The target is a diguanylate cyclase from Rhodanobacteraceae, and the binder is a 120-residue nanobody. Every structure and every verdict on binding here comes from computational prediction, not measurement.

Target sequence: MADHRDLGGSVFVAELERAQAEATTLRSPLSLLVIDIDHFKQINDQHGHAIGDRCLIGFSEQLRHVFAGLGELPARLGGEEFAVLLPGHREAQATLRAEAFRVGLAAAAVVPELPELRIRVSIGVAEFTPERHTGNDAFLIEADRALYRAKYEGRDRVCPASMSRT

Starting nanobody: DVQLVESGGGLVQPGGSLRLSCAASGDISRFSLMGWYRQAPGKQRELVATISYRGFTDYADSVKGRFTISRDNAKNTVYLQMNSLRPEDTAVYYCNAVEFTGPGEEEDYWGQGTLVTVSS

The predicted pose of the binder on its target:
Amino acid sequence: MADHRDLGGSVFVAELERAQAEATTLRSPLSLLVIDIDHFKQINDQHGHAIGDRCLIGFSEQLRHVFAGLGELPARLGGEEFAVLLPGHREAQATLRAEAFRVGLAAAAVVPELPELRIRVSIGVAEFTPERHTGNDAFLIEADRALYRAKYEGRDRVCPASMSRT
Amino acid sequence: DVQLVESGGGLVQPGGSLRLSCAASGDISRFSLMGWYRQAPGKQRELVATISYRGFTDYADSVKGRFTISRDNAKNTVYLQMNSLRPEDTAVYYCNAVEFTGPGEEEDYWGQGTLVTVSS
Repeated sequence: MADHRDLGGSVFVAELERAQAEATTLRSPLSLLVIDIDHFKQINDQHGHAIGDRCLIGFSEQLRHVFAGLGELPARLGGEEFAVLLPGHREAQATLRAEAFRVGLAAAAVVPELPELRIRVSIGVAEFTPERHTGNDAFLIEADRALYRAKYEGRDRVCPASMSRT
Repeated sequence: DVQLVESGGGLVQPGGSLRLSCAASGDISRFSLMGWYRQAPGKQRELVATISYRGFTDYADSVKGRFTISRDNAKNTVYLQMNSLRPEDTAVYYCNAVEFTGPGEEEDYWGQGTLVTVSS
């Protein structure tokens, strides 16, 4: 079957539902990253929308390159908003992957003609828990709250959802 | 301090519709999560619907397909559109908002509630 590694939102929602069902049946780990590009409006304001669009393309390519494992699914949810589905990952493993991506992105020139333009991201991480994630999008909401915390606490960081639950 | 004021409740026949509104005294973009809960007489308060900062929504199984939560940041208002109402939906409906107040700290804000009665 064709790999669903495109960044389309409708494919992501369908795969998210399938992955949650599979994780429930197999009792296997599943994690989710939700990602925002920090200060993307400022990139557009300073460099214009053409460069901003180039940033989104370069970012998407980096995301697909880094998250290319079996069953891993990067997706663009809209604007500068992205997600990555990570089967086989508990929260701690997913957090390490997210940190490695964040650090690597900051070191990369995603727009080659502007090598000094570095992209920072805020990332929320959640692990699927069938007991708490009984609604269609409860899993997404938990990851989104973790992302909001990353932005609230200063951006350019990864926040796991468990940070809020102790 | 944040105040949440619910409105739009009332008496409606089975199969009817109502739209609840929750007006916030401040900018709702400050909340990581908003939602609607309900409490029927003699029962515990239960979650009905939530909406995240980025607009992801989730619903209790009992209302899925019939209720829709939405938000309007310009009006600082969250809505609950309730269609195909049933007598079992009779309850006081409460708006809830969650705000981060510090590292590892969250605060819940609640409205006073609006009564929905579904009766023939």

Numbering runs sequentially along each chain, not by an antibody scheme. The starting design sits mainly against the target helix carrying D144, R145, Y148 and Y152. From CDR1, the backbones of S29 and R30 hydrogen-bond to target Y148, while S32 rests against that ring and L33 against R145. In CDR2, S52 hydrogen-bonds to target D144, Y53 leans on Y148, R54 forms salt bridges with an acidic cluster (D36, E81 and D144), F56 covers L77 and L140, and D58 lies beside D137 and A138. From CDR3, F100 spans target Y148, R149 and Y152, and E106 pairs with R145.

## Round 1: R54H and F100M

The complex bearing R54H and F100M is predicted to be tighter than the starting one. H54 trades arginine's salt bridges for hydrogen bonds to target D36 and D144, and still nestles against E81 and L147. M100 meets the same three target residues as phenylalanine did. A compact ring may suit the acidic cluster, and a flexible chain the helix surface, but their contributions can't be separated. Both replacements carry forward.

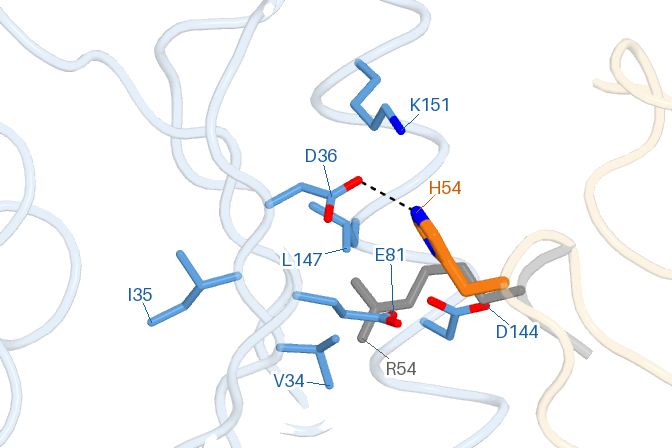
R54H near target D36, E81, D144 and L147, with the old side chain gray, the new one orange and target residues blue. These views use one predicted model apiece and draw its polar contacts as dashes; the text counts only contacts that most of the models share.

## Round 2: D58E and E105Q

With D58E and E105Q, predicted affinity stays about level with the best design so far. The longer E58 keeps target A138 but loses D137, including a hydrogen bond to its backbone. Binder E105 only grazed target R149, and Q105 finds no lasting partner. The backbone of binder Y53 gains a hydrogen bond to D144, so small losses and gains may cancel. Neither replacement is kept.

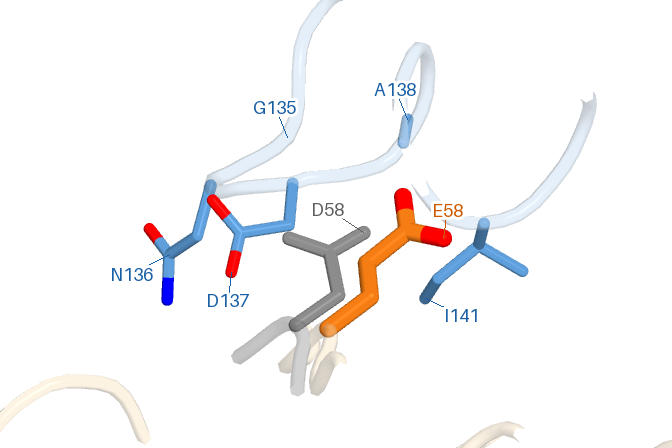
D58E beside target N136, D137 and A138.

## Round 3: Y53T and T101H

Y53T with T101H amounts to a predicted setback. T53 still touches target Y148, and H101 skims Y152 just as threonine did, so the contacts offer little explanation. Possibly a small, branched side chain covers Y148 less well than a ring. Both are dropped.

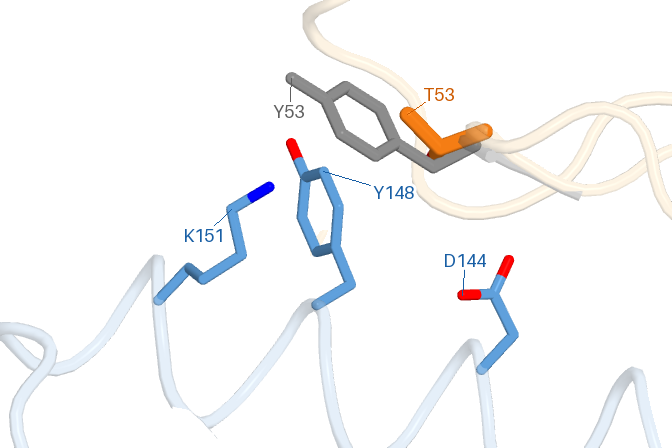
Y53T with target D144, Y148 and K151.

## Round 4: F56L and M100Y

In the modelled complex, the F56L and M100Y variant binds less favorably than the best design so far. L56 no longer reaches target L77. Y100 gains a hydrogen bond to target E153 but gives up Y148. Meanwhile binder H54 loses its bond to D36 and its backbone bond to D144, and binder D58 comes close to the like-charged D137. One new polar contact apparently can't offset all this, and the pair is discarded.

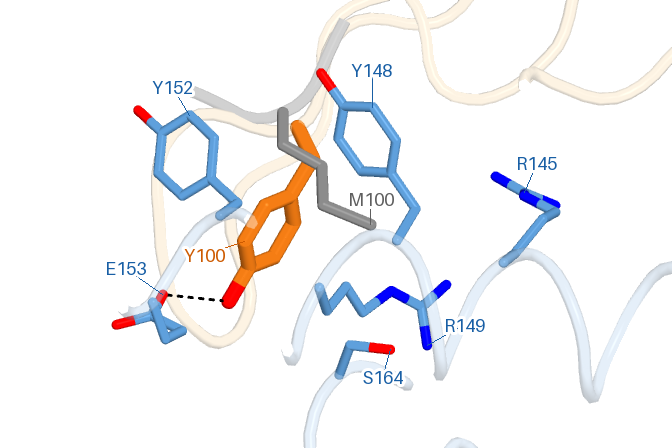
M100Y among target Y148, R149, Y152 and E153.

## Round 5: S32T and M100F

The complex with S32T and M100F is predicted to be far looser. T32 adds target R145 to its contact with Y148. Phenylalanine, back at position 100, also picks up R145 but loses Y152. The two may crowd the same stretch of helix, though the contacts hardly account for so large a fall. The binder keeps S32 and M100.

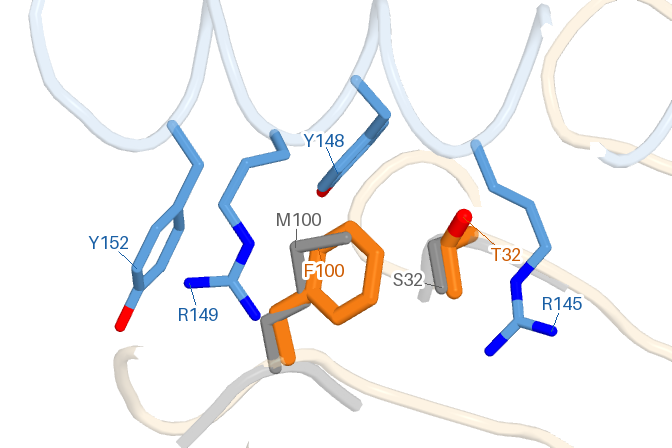
M100F and S32T along target R145, Y148, R149 and Y152.

## Round 6: F31M and Y53V

Given F31M and Y53V, affinity is expected to fall. Position 31 only brushes target Y148 either way, and V53 still touches it. The visible damage is next door, where binder H54 loses its hydrogen bond to D36 and its backbone bond to D144. A ring at 53 may help hold CDR2 in place, although F31M could also contribute. Neither stays.

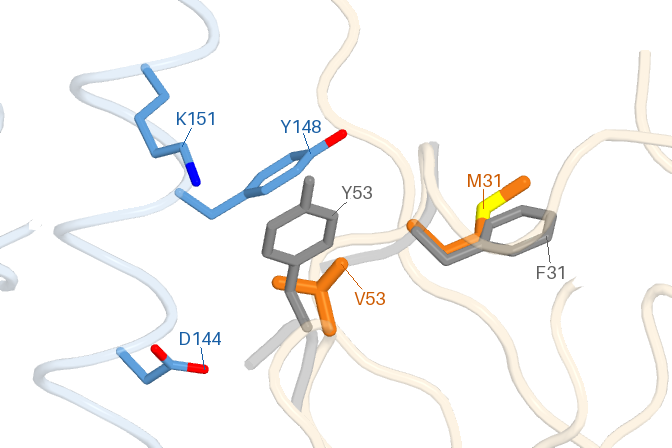
Y53V and F31M near target D144, Y148 and K151.

## Round 7: S52N and H54K

The prediction for S52N with H54K is a major setback. No reliable binding arrangement emerges, so the new contacts can't be read. Both original residues hydrogen-bonded to target D144, and disturbing them together may remove an anchor. Lysine's charge looks suited to the acidic cluster, but it does not rescue this pair, which is set aside.

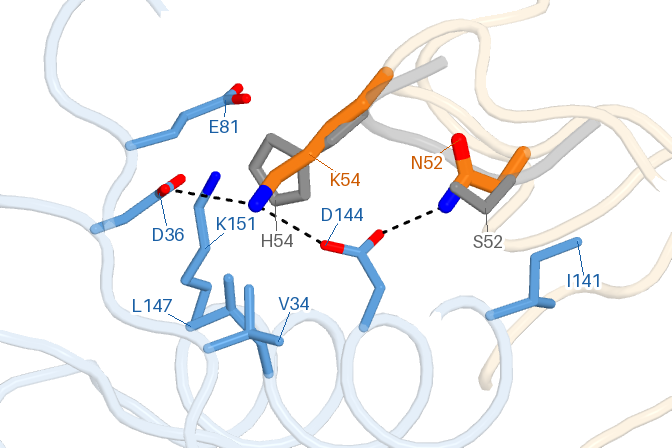
H54K and S52N with target D36, E81, I141 and D144.

## Round 8: G55S and Y59W

Modelled with the target, the G55S and Y59W variant binds more favorably than the best design so far. The larger ring of W59 reaches target N136, a loop residue that tyrosine did not engage, while binder D58 loses contact with the acidic D137. S55, like glycine, makes no stable contact, so any effect is presumably through the shape of CDR2. Both are kept.

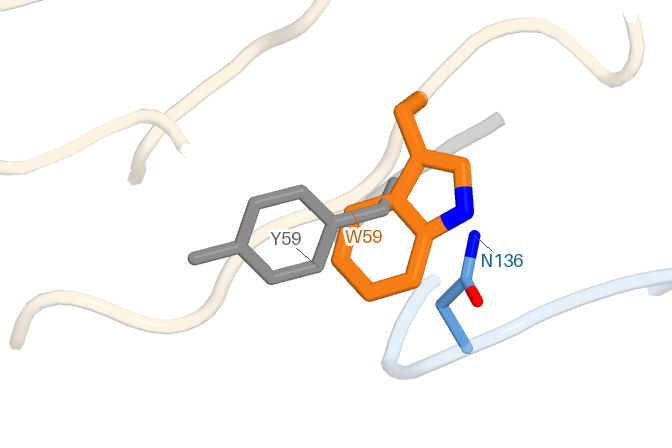
Y59W beside target N136.

## Round 9: F31Y and L33F

The complex bearing F31Y and L33F is likely much looser, by prediction. Y31 remains at the fringe of target Y148, and F33 lies against R145 as leucine did. The contacts don't explain the drop; the extra bulk may disturb the nanobody's own loops. Both are dropped.

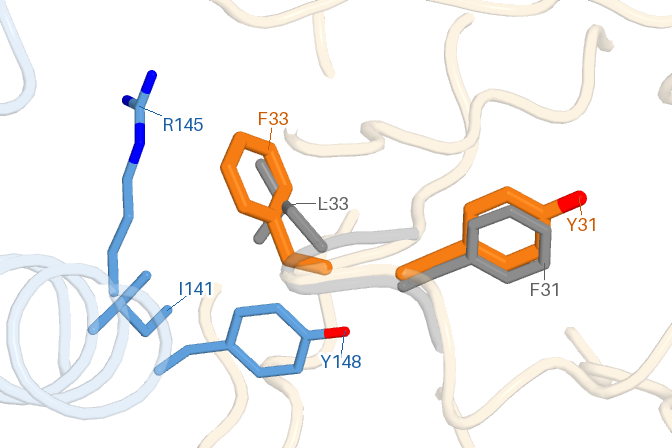
L33F and F31Y near target I141, R145 and Y148.

## Round 10: D58E and E106N

With D58E and E106N, predicted affinity falls sharply. E58 retains the contact with target A138, but neutral, shorter N106 gives up the salt bridge to R145 and only grazes it and R149. D58E was tolerated in round 2, albeit with another partner and background, so the lost charge pair is the likelier cause. Neither is retained.

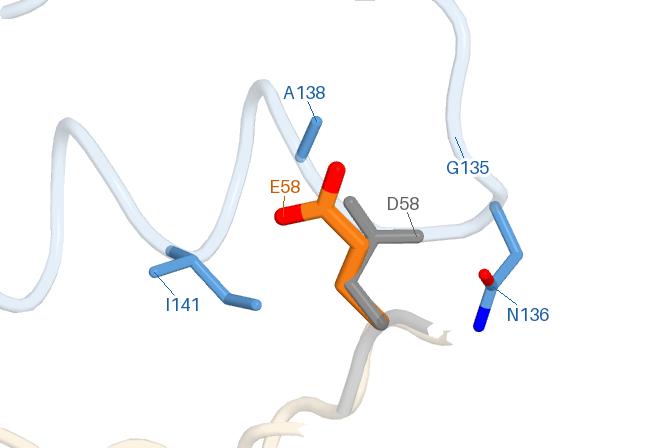
D58E with target G135, N136, A138 and I141.

## Round 11: R30L and F56L

R30L with F56L comes out as a large predicted setback. L30 keeps its backbone hydrogen bond to target Y148, but neighboring S29 loses its own. L56 again falls short of target L77, binder S52 leaves I141, and H54 loses its backbone bond to D144. Binder D58 gains a bond to the D137 backbone, apparently too little when both loops are unsettled. The pair is discarded.

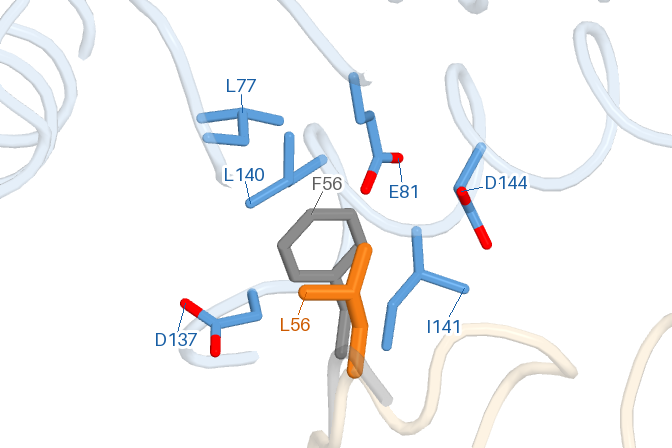
F56L among target L77, L140, I141 and D144.

## Round 12: S32F and G102P

In the model, the S32F and G102P variant binds less favorably. F32 touches target R145 as well as Y148, but binder L33 loses R145. P102 rests against target Y152 and forfeits glycine's backbone hydrogen bond to R149. Proline has no amide hydrogen and stiffens a loop, either of which could matter here. Neither carries forward.

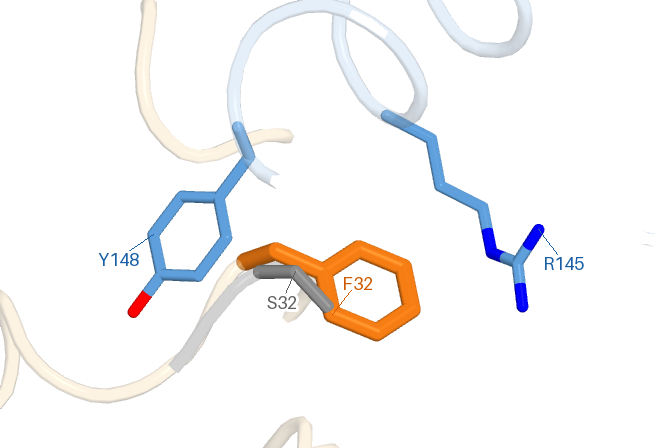
S32F against target R145 and Y148.

## Round 13: R30L and H54N

The complex with R30L and H54N is predicted to be far looser than with the best design so far. N54 preserves the hydrogen bonds to target D144 and the contact with E81, but no longer bonds to D36. As in round 11, L30 holds its backbone bond to Y148 while binder S29 lets go. That repetition casts suspicion on R30L, so asparagine can't be blamed alone. Both are dropped.

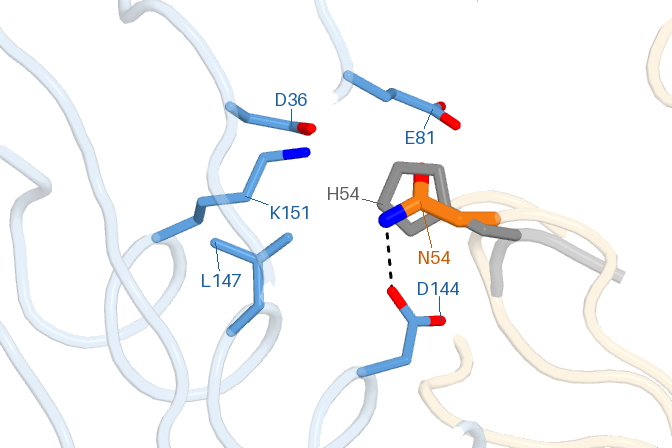
H54N facing target D36, E81 and D144.

## Round 14: S32W and Y53F

Given S32W and Y53F, affinity is expected to rise. W32 stretches across target I141, R145 and Y148, where serine met only Y148. F53 keeps a ring on Y148, and its backbone hydrogen-bonds to D144. Binder L33 loses R145, but M100 picks it up. Tryptophan's reach to I141, which neither threonine nor phenylalanine achieved, plausibly helps, though Y53F may share the credit. Both replacements are kept.

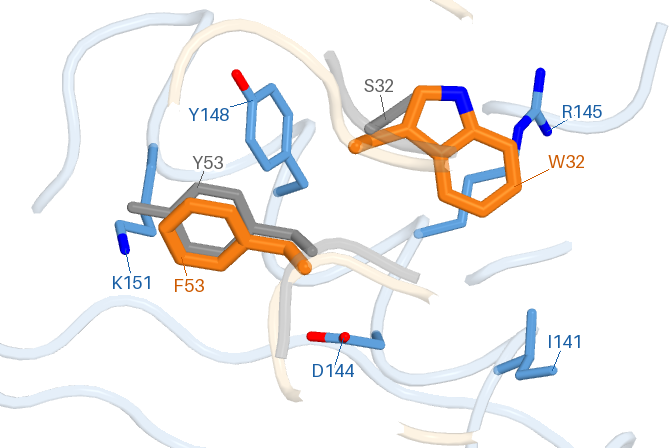
Y53F and S32W along target I141, D144, R145 and Y148.

## Round 15: F53V and T57Q

For F53V with T57Q, the prediction is a setback. Q57 preserves threonine's backbone hydrogen bonds to target D137, whereas V53 stays on Y148 but loses its backbone bond to D144. Binder S52 fits less closely against I141 and D144, and D58 loses a hydrogen bond to N136 as K64 gains one. Once more, a small branched residue at 53 accompanies a poorer result. Neither stays.

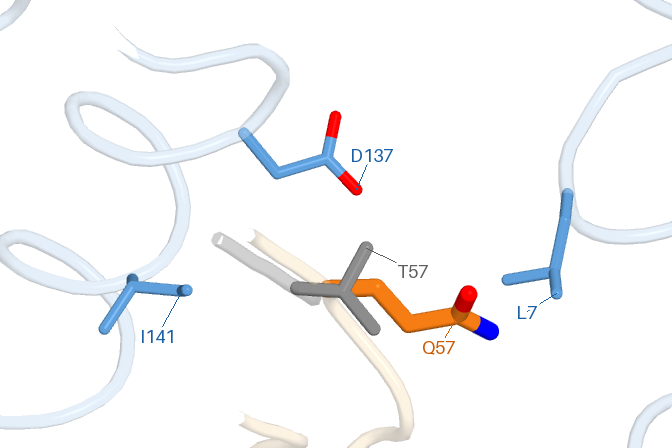
T57Q near target L7, D137 and I141.

## Round 16: W32F and F56L

The W32F and F56L variant is modelled to bind far less favorably than the best design so far. F32 loses target I141. L56 picks up I141 but abandons L77 and D137. Binder S52 loses its snug fit against I141 and D144, and F53 now rests against D144 without its backbone bond. Shrinking both side chains seems to leave this surface poorly filled, and both are dropped.

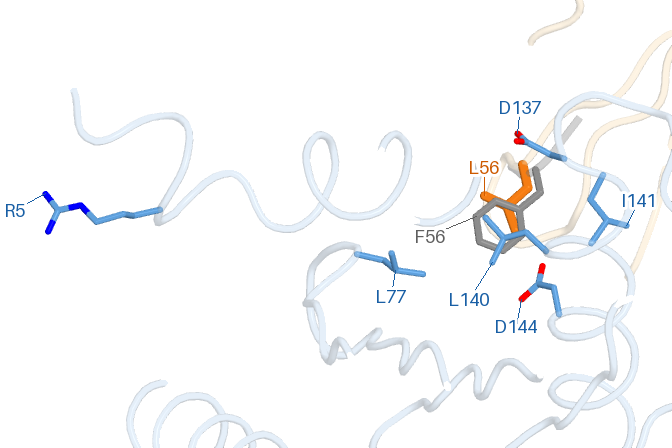
F56L with target L77, D137, L140, I141 and D144.

## What the predictions favor

The best design overall comes from round 14 and carries S32W, Y53F, R54H, G55S, Y59W and F100M. It is predicted to bind far better than the start, with a confidently modelled interface.

Final nanobody: DVQLVESGGGLVQPGGSLRLSCAASGDISRFWLMGWYRQAPGKQRELVATISFHSFTDWADSVKGRFTISRDNAKNTVYLQMNSLRPEDTAVYYCNAVEMTGPGEEEDYWGQGTLVTVSS

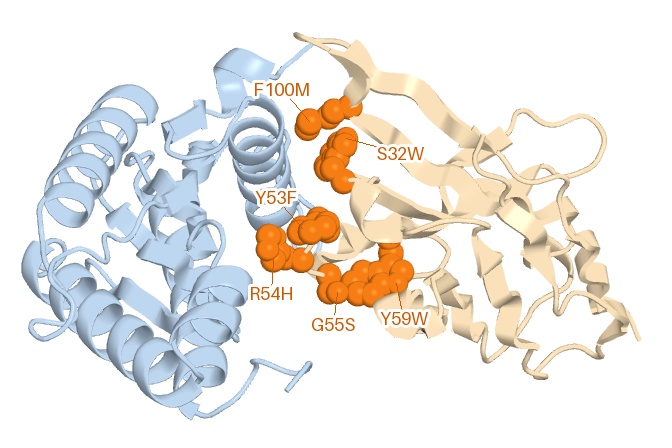
The whole final complex, with the target pale blue, the binder pale orange and side chains that differ from the start as orange spheres.

Replacements always came in pairs, so individual preferences are inferences. The predictions favor broad coverage of the target helix: tryptophan at binder position 32 across I141, R145 and Y148, an aromatic ring at 53 against Y148, and flexible methionine at 100 extending to Y152. CDR2 fares best with small, polar S52 bonding to target D144, H54 bridging D36 and D144, and phenylalanine at 56 reaching L77. At the edges, the models favor acidic E106 opposite target R145, W59 against N136 (alongside S55), and intact backbone hydrogen bonds from S29, R30, T57 and G102.

They disfavor small branched residues at 53, leucine at 30 or 56, and loss of the charge at 106. Lysine or asparagine at 54, phenylalanine at 33, a ring at 100 and proline at 102 also appear only in designs with poorer predicted binding. This target seems to reward extra coverage chiefly when the hydrogen bonds around D144 and Y148 survive it.